A minibinder against an HK97 gp10 family phage protein

The surface this binder covers is a long, mostly helical stretch of its target, an HK97 gp10 family phage protein from Bacillota, where exposed hydrophobic side chains lie among acidic ones. The target sequence may represent one domain of the protein. All structures and binding outcomes here are computed predictions, not measurements.

Target: MGFEISYREHNEDTLESYLNGIVKDTEKTEKEMLTEAGNRVKEYIVESLNKHRRALAVRYKGRPAMADDVKVSVRTDKYGEKYARVSGGKKTGTLWHLVNDGNLYSQPTHFMDEAMNKLDDNIDDIWEEAER

Starting binder, 77 residues: MSRAERLLERLESLIDSASSEEIYEGQEELIEVQEEEKEELRENGTFGEVQAAFALYKRILRVLQEMVESYKERRRA

Predicted structure:
């Protein structure tokens, strides 16, 4: 039988090692949950695109359906914060601006990223900001 | 205030004085808070809700790191 530990003292090395484990577990879970949240957004986007599937297939013949080319990824911004990105893939991603033009006023180059983030940021958050 | 926000405030007040047991208890409570919030965040969390929760957990972790460093310094004196 090896050495037995009969007490639970929390010295410098034990506290630091335990903390490092929590840091690693927290970062792993963050990535998993952002991916899961992104997948819920993807489901909404796929559902919305599928409502228009036939019209889009006619208008953009020769391309795969946009609903079949939605990607989720976890990225890190310039400040080190993780975020989920939901976007069109390489095959149809460039169409997203064209499809969503005219749903809101004006500037198409910012609309999709902001709308996707805001729609996914919970309706309650969006409503609270609007009512102010 | 959430349990995580209350934990952060408590730990910030203890940075310069916490015993090893108080630091360990803070580490354990952070684990408990994450476990309590886990299912709701996974099932219903938006990007913003998940990001905000983890930003707060990471702030708590930085305070815990400061507490460990302060503890080390106090033990040398």
């Amino acid at each position: 039988m090896g050495f037995e530990i009969s007490y639970r003292e929390h010295n410098e090395d034990t506290l630091e090692s335990y903390l490092n484990g929590i840091v690693k577990d927290t970062e792993k879970t963050e990535k998993e949950m952002l991916t899961e949240a992104g997948n819920r957004v993807k489901e909404y986007i796929v559902e919305s695109l599928n409502k228009h599937r036939r019209a889009l297939a006619v208008r953009y013949k020769g391309r795969p359906a946009m609903a079949d080319d939605v990607k989720v990824s976890v990225r890190t911004d310039k400040y080190g914060e993780k975020y989920a990105r939901v976007s069109g893939g390489k095959k149809t991603g460039t169409l997203w601006h064209l499809v969503n033009d005219g749903n809101l006023y004006s500037q198409p180059t910012h609309f999709m990223d902001e709308a996707m983030n805001k729609l996914d940021d919970n309706i309650d958050d969006i409503w609270e900001e609007a009512e102010r | 205030m959430s349990r995580a926000e209350r934990l952060l405030e408590r730990l910030e007040s203890l940075i310069d004085s916490a015993s090893s047991e108080e630091i360990y208890e803070g580490q354990e409570e952070l684990i408990e808070v994450q476990e309590e919030e886990k299912e709701e965040l996974r099932e219903n969390g938006t990007f913003g809700e998940v990001q905000a929760a983890f930003a707060l957990y990471k702030r708590i972790l930085r305070v815990l790191q400061e507490m460990v460093e302060s503890y080390k310094e106090r033990r040398r004196a």

The binder's second and third helices run along the target from His10, past Leu15, Tyr18, Leu19 and Ile22, to Met33 and Ala37. Each design is made from, and compared with, the parent sequence, meaning the best one so far.

Design 1. Gln34Lys + Asn44Asp — predicted call: better. On the binder's second helix, Lys34 keeps the glutamine's hydrogen bond to target Thr26 and adds a salt bridge to Asp25, a plausible benefit on an acidic surface. Loop residue 44 loses a marginal contact with target Arg40. The binder also shifts, bringing its Lys38 and Leu41 onto target Trp127, so neither mutation can take sole credit. This becomes the parent sequence.

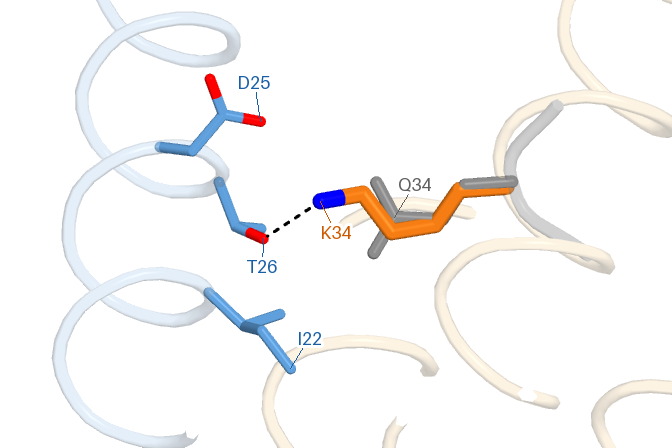
Gln34Lys near target Ile22, Asp25 and Thr26, the old binder laid onto the new pose, with the old side chain gray, the new one orange and target residues blue. Dashes in these pictures mark polar contacts in a single prediction; some don't hold up in repeat predictions, and the text doesn't count them.

Design 2. There is reason to expect that Arg42Asn + Gln51Phe makes binding to the target weaker. Binder Arg42, at the end of the second helix, lies against target Asp124 and Trp127 and pairs with Glu128. Short, neutral asparagine holds none of these contacts, which may explain the loss. Binder Phe51 finds no lasting partner, and the pose moves.

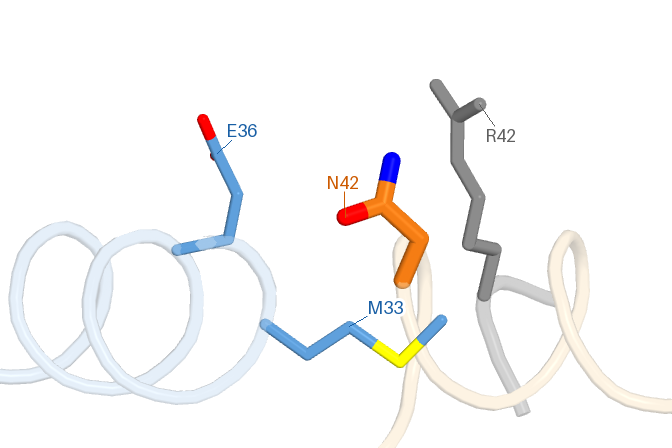
Arg42Asn with target Met33 and Glu36, the old binder laid onto the new pose.

Design 3. Evaluated Phe47Tyr + Lys58Gln. This binder is predicted to bind far more weakly than the parent sequence, and cannot be placed reliably on the target. In the parent's third helix, Phe47 sits among target Met33, Leu34, Ala37, Leu119 and Ile123, while Lys58 bridges target Glu30 and Glu81. Putting a hydroxyl into that hydrophobic pocket or removing the charge could each be costly.

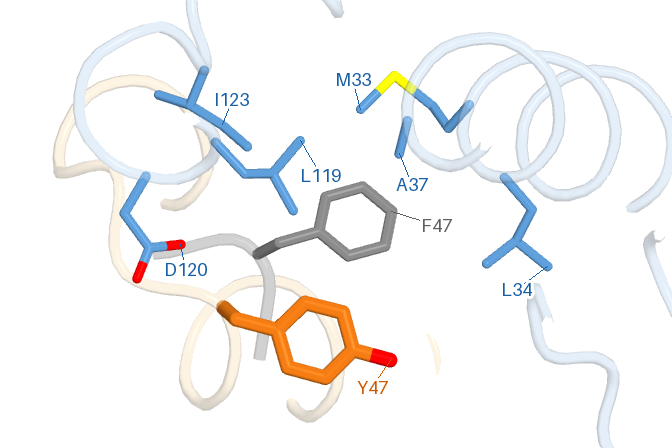
Phe47Tyr laid onto the parent's pose, among target Met33, Leu34, Ala37, Leu119 and Ile123.

Design 4. The Glu21Gln + Phe47Trp pair of mutations is predicted to compromise affinity severely, leaving no dependable pose. Binder Glu21 only grazes target Arg8 and His10 in the parent, though its charge may complement the arginine. Tryptophan brings a larger ring to the pocket. This design alone cannot tell us which mutation matters.

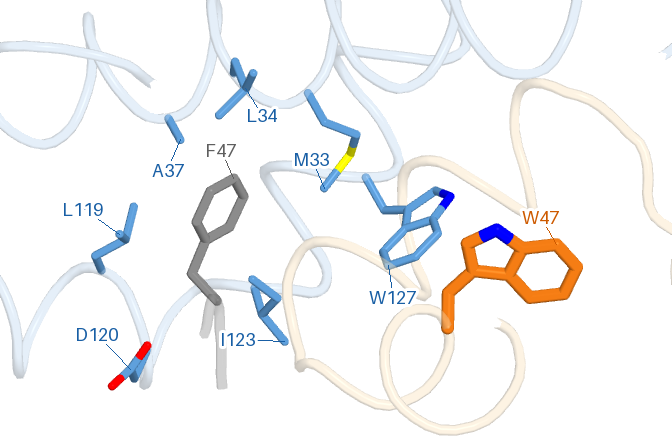
Phe47Trp laid onto the parent's pose, with target Met33, Leu34, Leu119, Ile123 and Trp127.

Design 5. Glu28Val + Lys58Tyr in the binder, compared with the parent sequence, produces far looser predicted binding, with no trustworthy placement. Valine cannot make the hydrogen bond from binder Glu28 to target Tyr18, and tyrosine cannot replace the salt bridges of binder Lys58. Either loss could contribute.

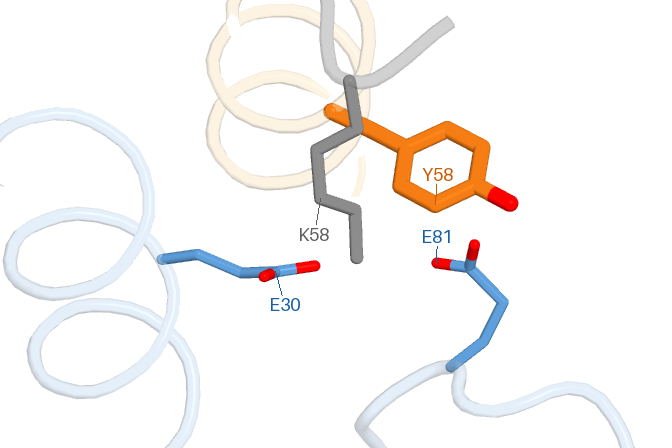
Lys58Tyr laid onto the parent's pose, beside target Glu30 and Glu81.

Design 6. The Tyr24His + Gln51Asp + Gln65Val change hurts predicted binding. Binder His24 still touches target His10 but trades Tyr18 for Leu15. Val65, shorter than glutamine, hardly reaches target Leu19, and Asp51 makes no stable contact. Thinner packing along the target helix is a reasonable explanation.

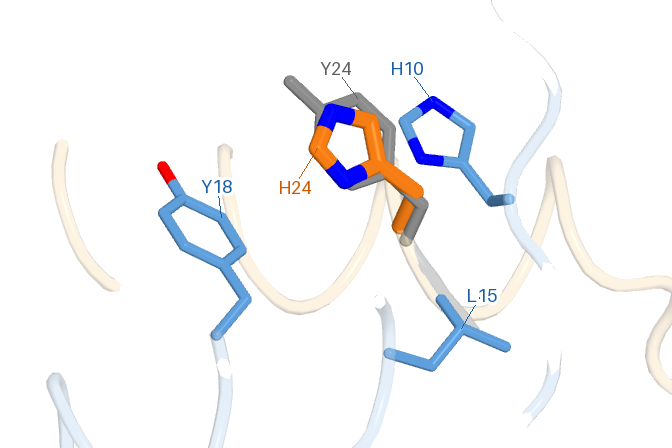
Tyr24His beside target His10, Leu15 and Tyr18.

Design 7. Gln27Ala + Leu41Glu + Val68Thr — predicted call: far worse. Binder Gln27 hydrogen-bonds to the backbone of target Leu15 and rests on Tyr18 and Ile22; alanine keeps only Tyr18. Binder residue 41, now charged, leaves target Trp127 for Met33, while Thr68 touches target Leu15. The binder shifts and its Ser20 and Tyr24 lose target His10, suggesting that both ends of the interface are disturbed.

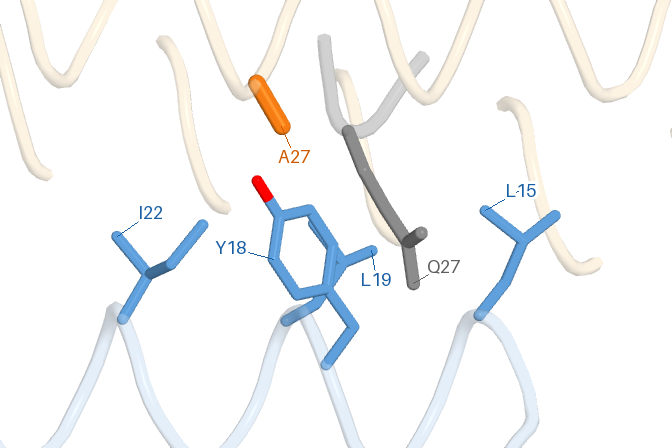
Gln27Ala with target Leu15, Tyr18, Leu19 and Ile22.

Design 8. There is reason to expect that Tyr24His + Ile31Leu + Lys34Gln makes binding weaker. Binder His24 now keeps target Tyr18 but loses His10, and Gln34 gives up the salt bridge to target Asp25. Leu31 covers target Tyr18 and Ile22 just as isoleucine does, so it seems the least likely cause. The pose shifts, taking binder Lys38 and Leu41 off target Trp127.

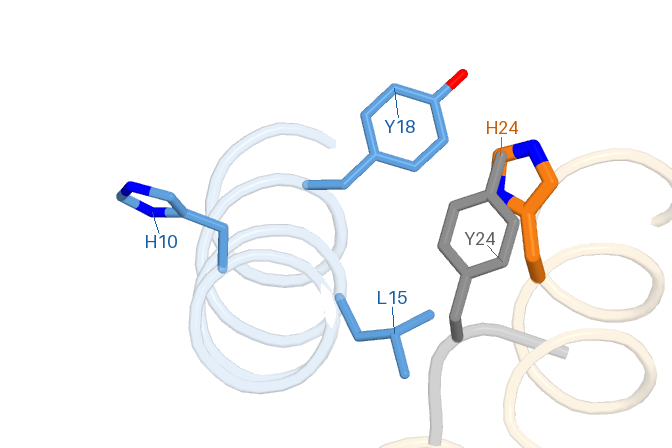
Tyr24His with target His10, Leu15 and Tyr18.

Design 9. Evaluated Glu21Leu + Arg42Glu. This binder is expected to bind far more weakly than the parent sequence, and its position is unresolved. In the parent's pose, binder Glu42 would face target Asp124 and Glu128, probably turning attraction into repulsion. Leu21 also removes the binder's negative charge near target Arg8.

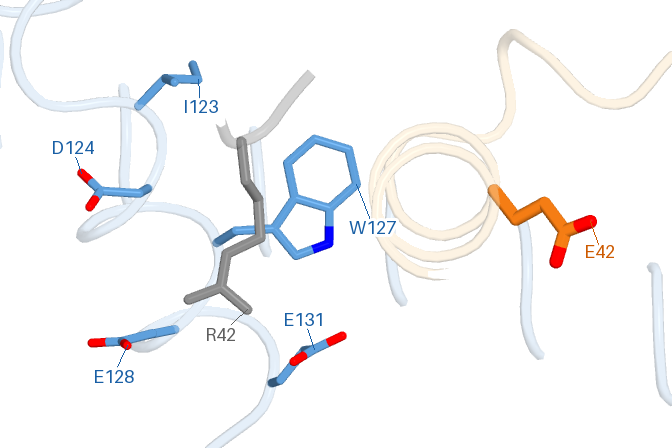
Arg42Glu laid onto the parent's pose, near target Asp124, Trp127, Glu128 and Glu131.

Design 10. The Ile31Leu + Phe47Trp + Val68Leu set of mutations boosts predicted affinity. Binder Leu68, on the third helix, settles against target Leu15 and Glu16, which valine only brushes. Leu31 and Trp47 keep their predecessors' partners, and binder Phe54 gains target Met33. Leucine's extra reach at 68 may help, though it is not tested alone. Tryptophan evidently can fit the pocket, which turns suspicion in design 4 toward Glu21Gln. This becomes the parent sequence.

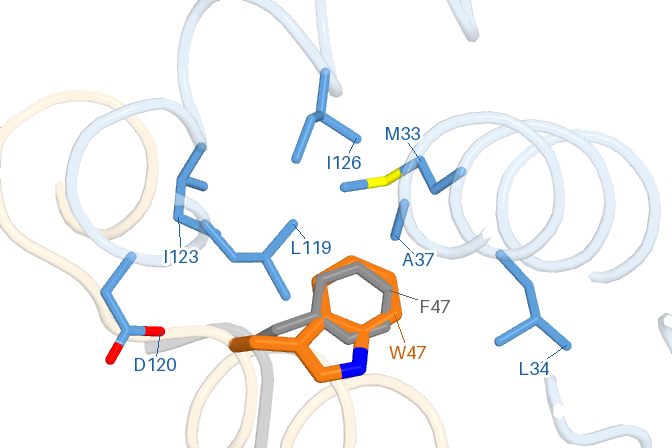
Phe47Trp among target Met33, Leu34, Ala37, Leu119, Ile123 and Ile126.

Design 11. Leu41Ile + Trp47Thr + Leu68Asp in the binder produces far looser modelled binding than the parent sequence, with no credible pose. Threonine would leave much of the pocket empty, and aspartate would put a negative charge beside target Leu15 and Glu16. Isoleucine's branching might also alter the fit against target Trp127.

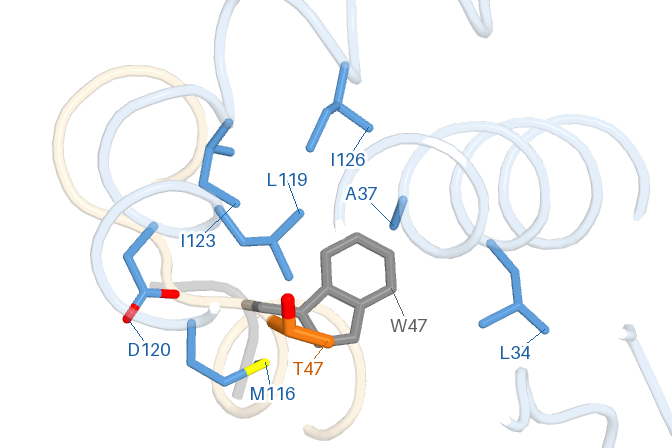
Trp47Thr laid onto the parent's pose, among target Leu34, Ala37, Met116, Leu119 and Ile123.

Design 12. The Tyr24Phe + Glu43Ala + Trp47Phe change is about neutral for predicted binding. Binder Phe24 keeps target His10 and Tyr18 and adds Leu15, so the hydroxyl appears dispensable. Phe47 touches the same pocket residues as tryptophan, and binder position 43 has no persistent contact either way. The parent sequence stays.

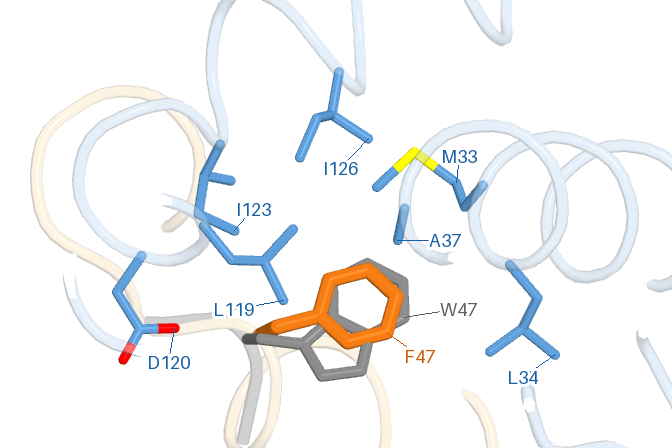
Trp47Phe among target Met33, Leu34, Ala37, Leu119 and Ile123.

Design 13. Glu21Arg + Leu30Glu + Lys34Ala — predicted call: far worse, with no reliable pose. In the current parent, binder Glu21 forms a salt bridge with target Arg8 and a hydrogen bond with His10, so arginine here would probably be repelled. Binder Glu30 adds charge near target Ile22, and Ala34 cannot hydrogen-bond to target Thr26.

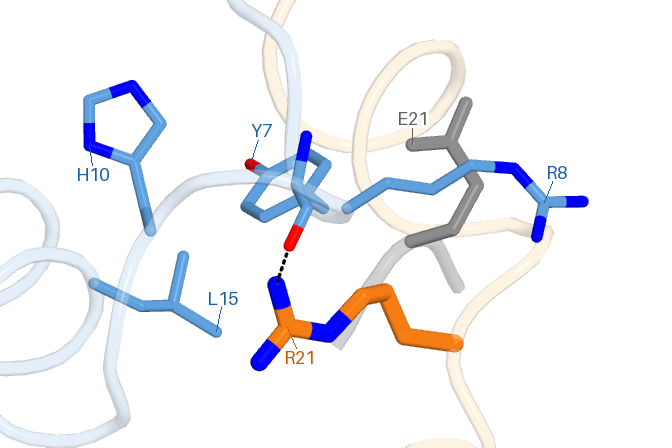
Glu21Arg near target Tyr7, Arg8, His10 and Leu15.

Design 14. There is reason to expect that Lys58Arg + Leu64Asn + Arg75Asn makes binding far weaker; no convincing pose emerges. Binder Asn64 puts a polar group where leucine covers target Leu19, and Asn75 cannot keep the salt bridges to target Glu9 and Glu12. Arg58 preserves the charge but changes its shape, and its own effect is unknown.

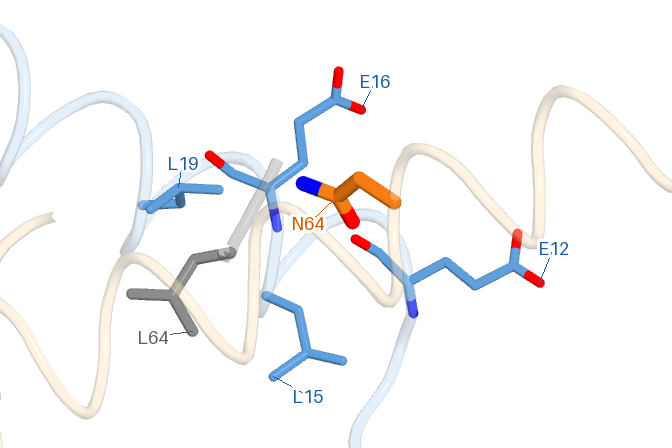
Leu64Asn laid onto the parent's pose, with target Glu12, Leu15, Glu16 and Leu19.

Design 15. Evaluated Trp47Phe + Tyr71Asn + Lys72Tyr. This binder is predicted to bind far more weakly than the parent sequence. Binder Asn71 loses target Glu12, while Tyr72 keeps it but loses the salt bridge to Glu16. The binder shifts, leaving target His10, and its Phe47 moves toward target Gly38, Val41 and Ala84. Since design 12 tolerates Phe47, the mutations at 71 and 72 are the likelier cause.

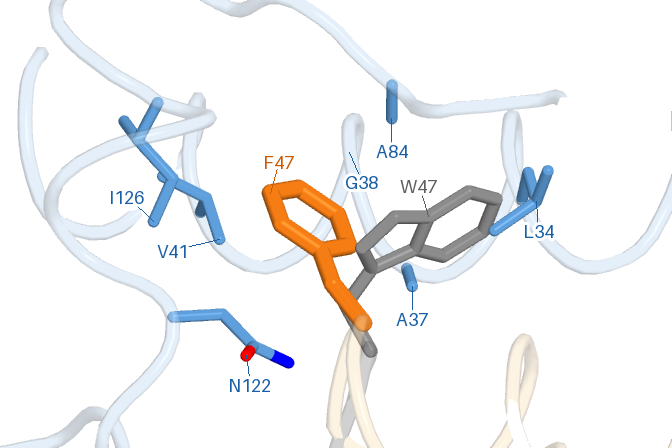
Trp47Phe with target Ala37, Gly38, Val41, Ala84 and Ile126, the old binder laid onto the new pose.

Design 16. The Leu30Phe + Leu64Phe + Leu68Ile set of mutations compromises predicted affinity. Binder Phe30 gains a firmer contact with target Ile22, Phe64 keeps Leu19, and Ile68 adds Leu19. Meanwhile, binder Leu61 loses target Ile22 and Tyr71 loses Glu12. The larger rings may crowd their neighbours, but the contacts do not clearly explain the result.

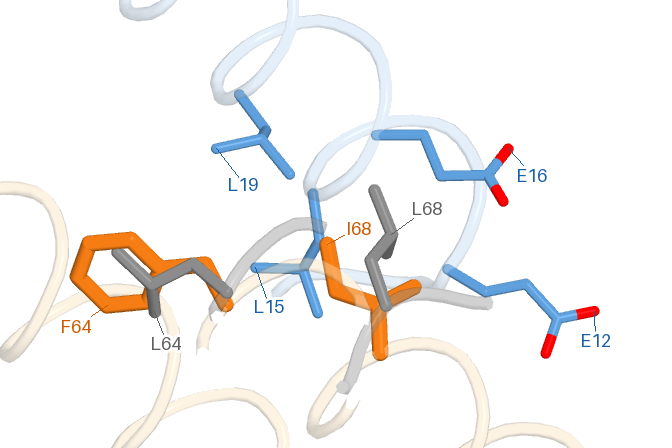
Leu68Ile and Leu64Phe with target Glu12, Leu15, Glu16 and Leu19.

Design 17. Lys38Asn + Leu61Val + Gln65Lys in the binder produces looser predicted binding than the parent sequence. Binder Asn38 stays on target Trp127 but loses the salt bridge to Glu131. Leu61 spans target Ile22, Val23 and Thr26, whereas valine reaches only Val23. Binder Lys65 keeps target Leu19, so the two shortened side chains are the more plausible causes.

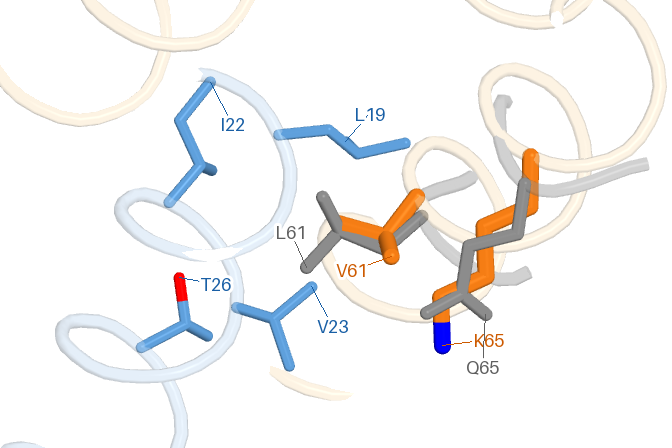
Leu61Val and Gln65Lys with target Leu19, Ile22, Val23 and Thr26.

Design 18. The Tyr24Phe + Gln27Met + Lys34Gln change hurts predicted binding. Binder Phe24 behaves as in design 12. Met27 packs widely but cannot make glutamine's hydrogen bond to the backbone of target Leu15. Gln34 still bonds to target Thr26 but lacks the positive charge. The lost hydrogen bond and lost charge are both candidates.

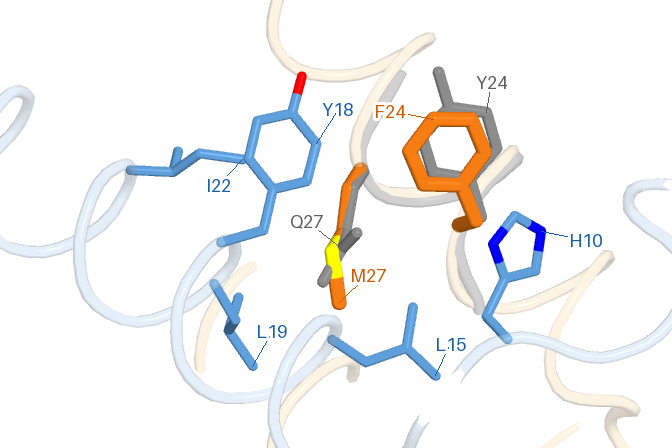
Gln27Met and Tyr24Phe with target His10, Leu15, Tyr18, Leu19 and Ile22.

Design 19. Ser20Phe + Gln65Met — predicted call: no real difference. At the start of the binder's second helix, Phe20 exchanges a hydrogen bond to the backbone of target His10 for wider packing on His10, Asn11 and Leu15, while binder Tyr24 loses His10. Met65 keeps target Leu19. Gains and losses may cancel, and the parent sequence stays.

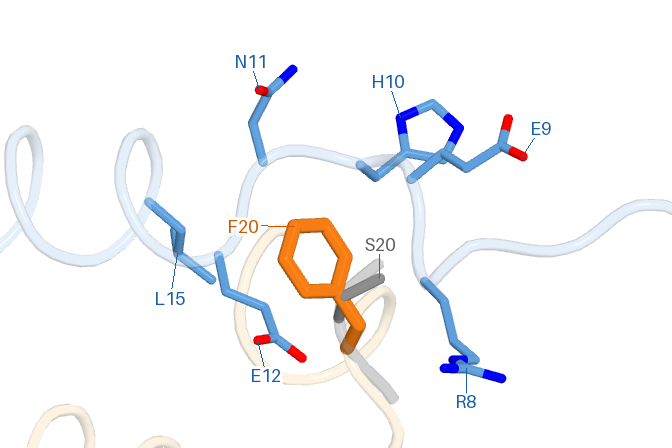
Ser20Phe near target His10, Asn11 and Leu15.

The best binder is design 10, carrying Ile31Leu + Gln34Lys + Asn44Asp + Phe47Trp + Val68Leu. It is predicted to bind far better than the starting sequence, with a confidently modelled interface.

Final binder: MSRAERLLERLESLIDSASSEEIYEGQEELLEVKEEEKEELREDGTWGEVQAAFALYKRILRVLQEMLESYKERRRA

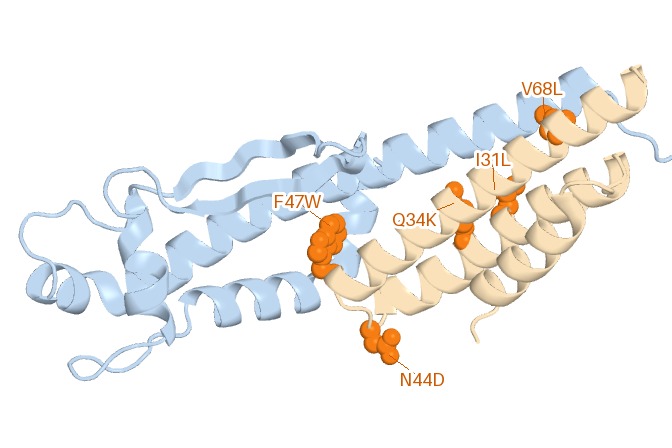
The final complex, target pale blue and binder pale orange, with side chains that differ from the start as orange spheres.

What this target wants must be inferred from mutations made in groups. The predictions favor tryptophan or phenylalanine at binder position 47, filling the pocket formed by target Met33, Leu34, Ala37, Leu119 and Ile123. Along the target helix from Leu15 to Thr26, they favor leucines at binder positions 61, 64 and 68, leucine or isoleucine at 31, and tyrosine or phenylalanine at 24. Binder Gln27 and Glu28 supply hydrogen bonds to the target's Leu15 backbone and Tyr18, and binder Leu41 covers target Trp127.

Around this core, the predictions favor complementary charge: lysines at binder positions 34, 38, 58 and 72 and arginines at 42 and 75 facing the acidic surface, with Glu21 opposite target Arg8. Every design that replaces binder Glu21 or Lys58 fares far worse, although neither is changed alone. Binder positions 20, 43 and 65 appear more forgiving. The changes to avoid, on these predictions, are reversing or removing the paired charges, making the core side chains small or polar, and adding bulk where leucine already fits.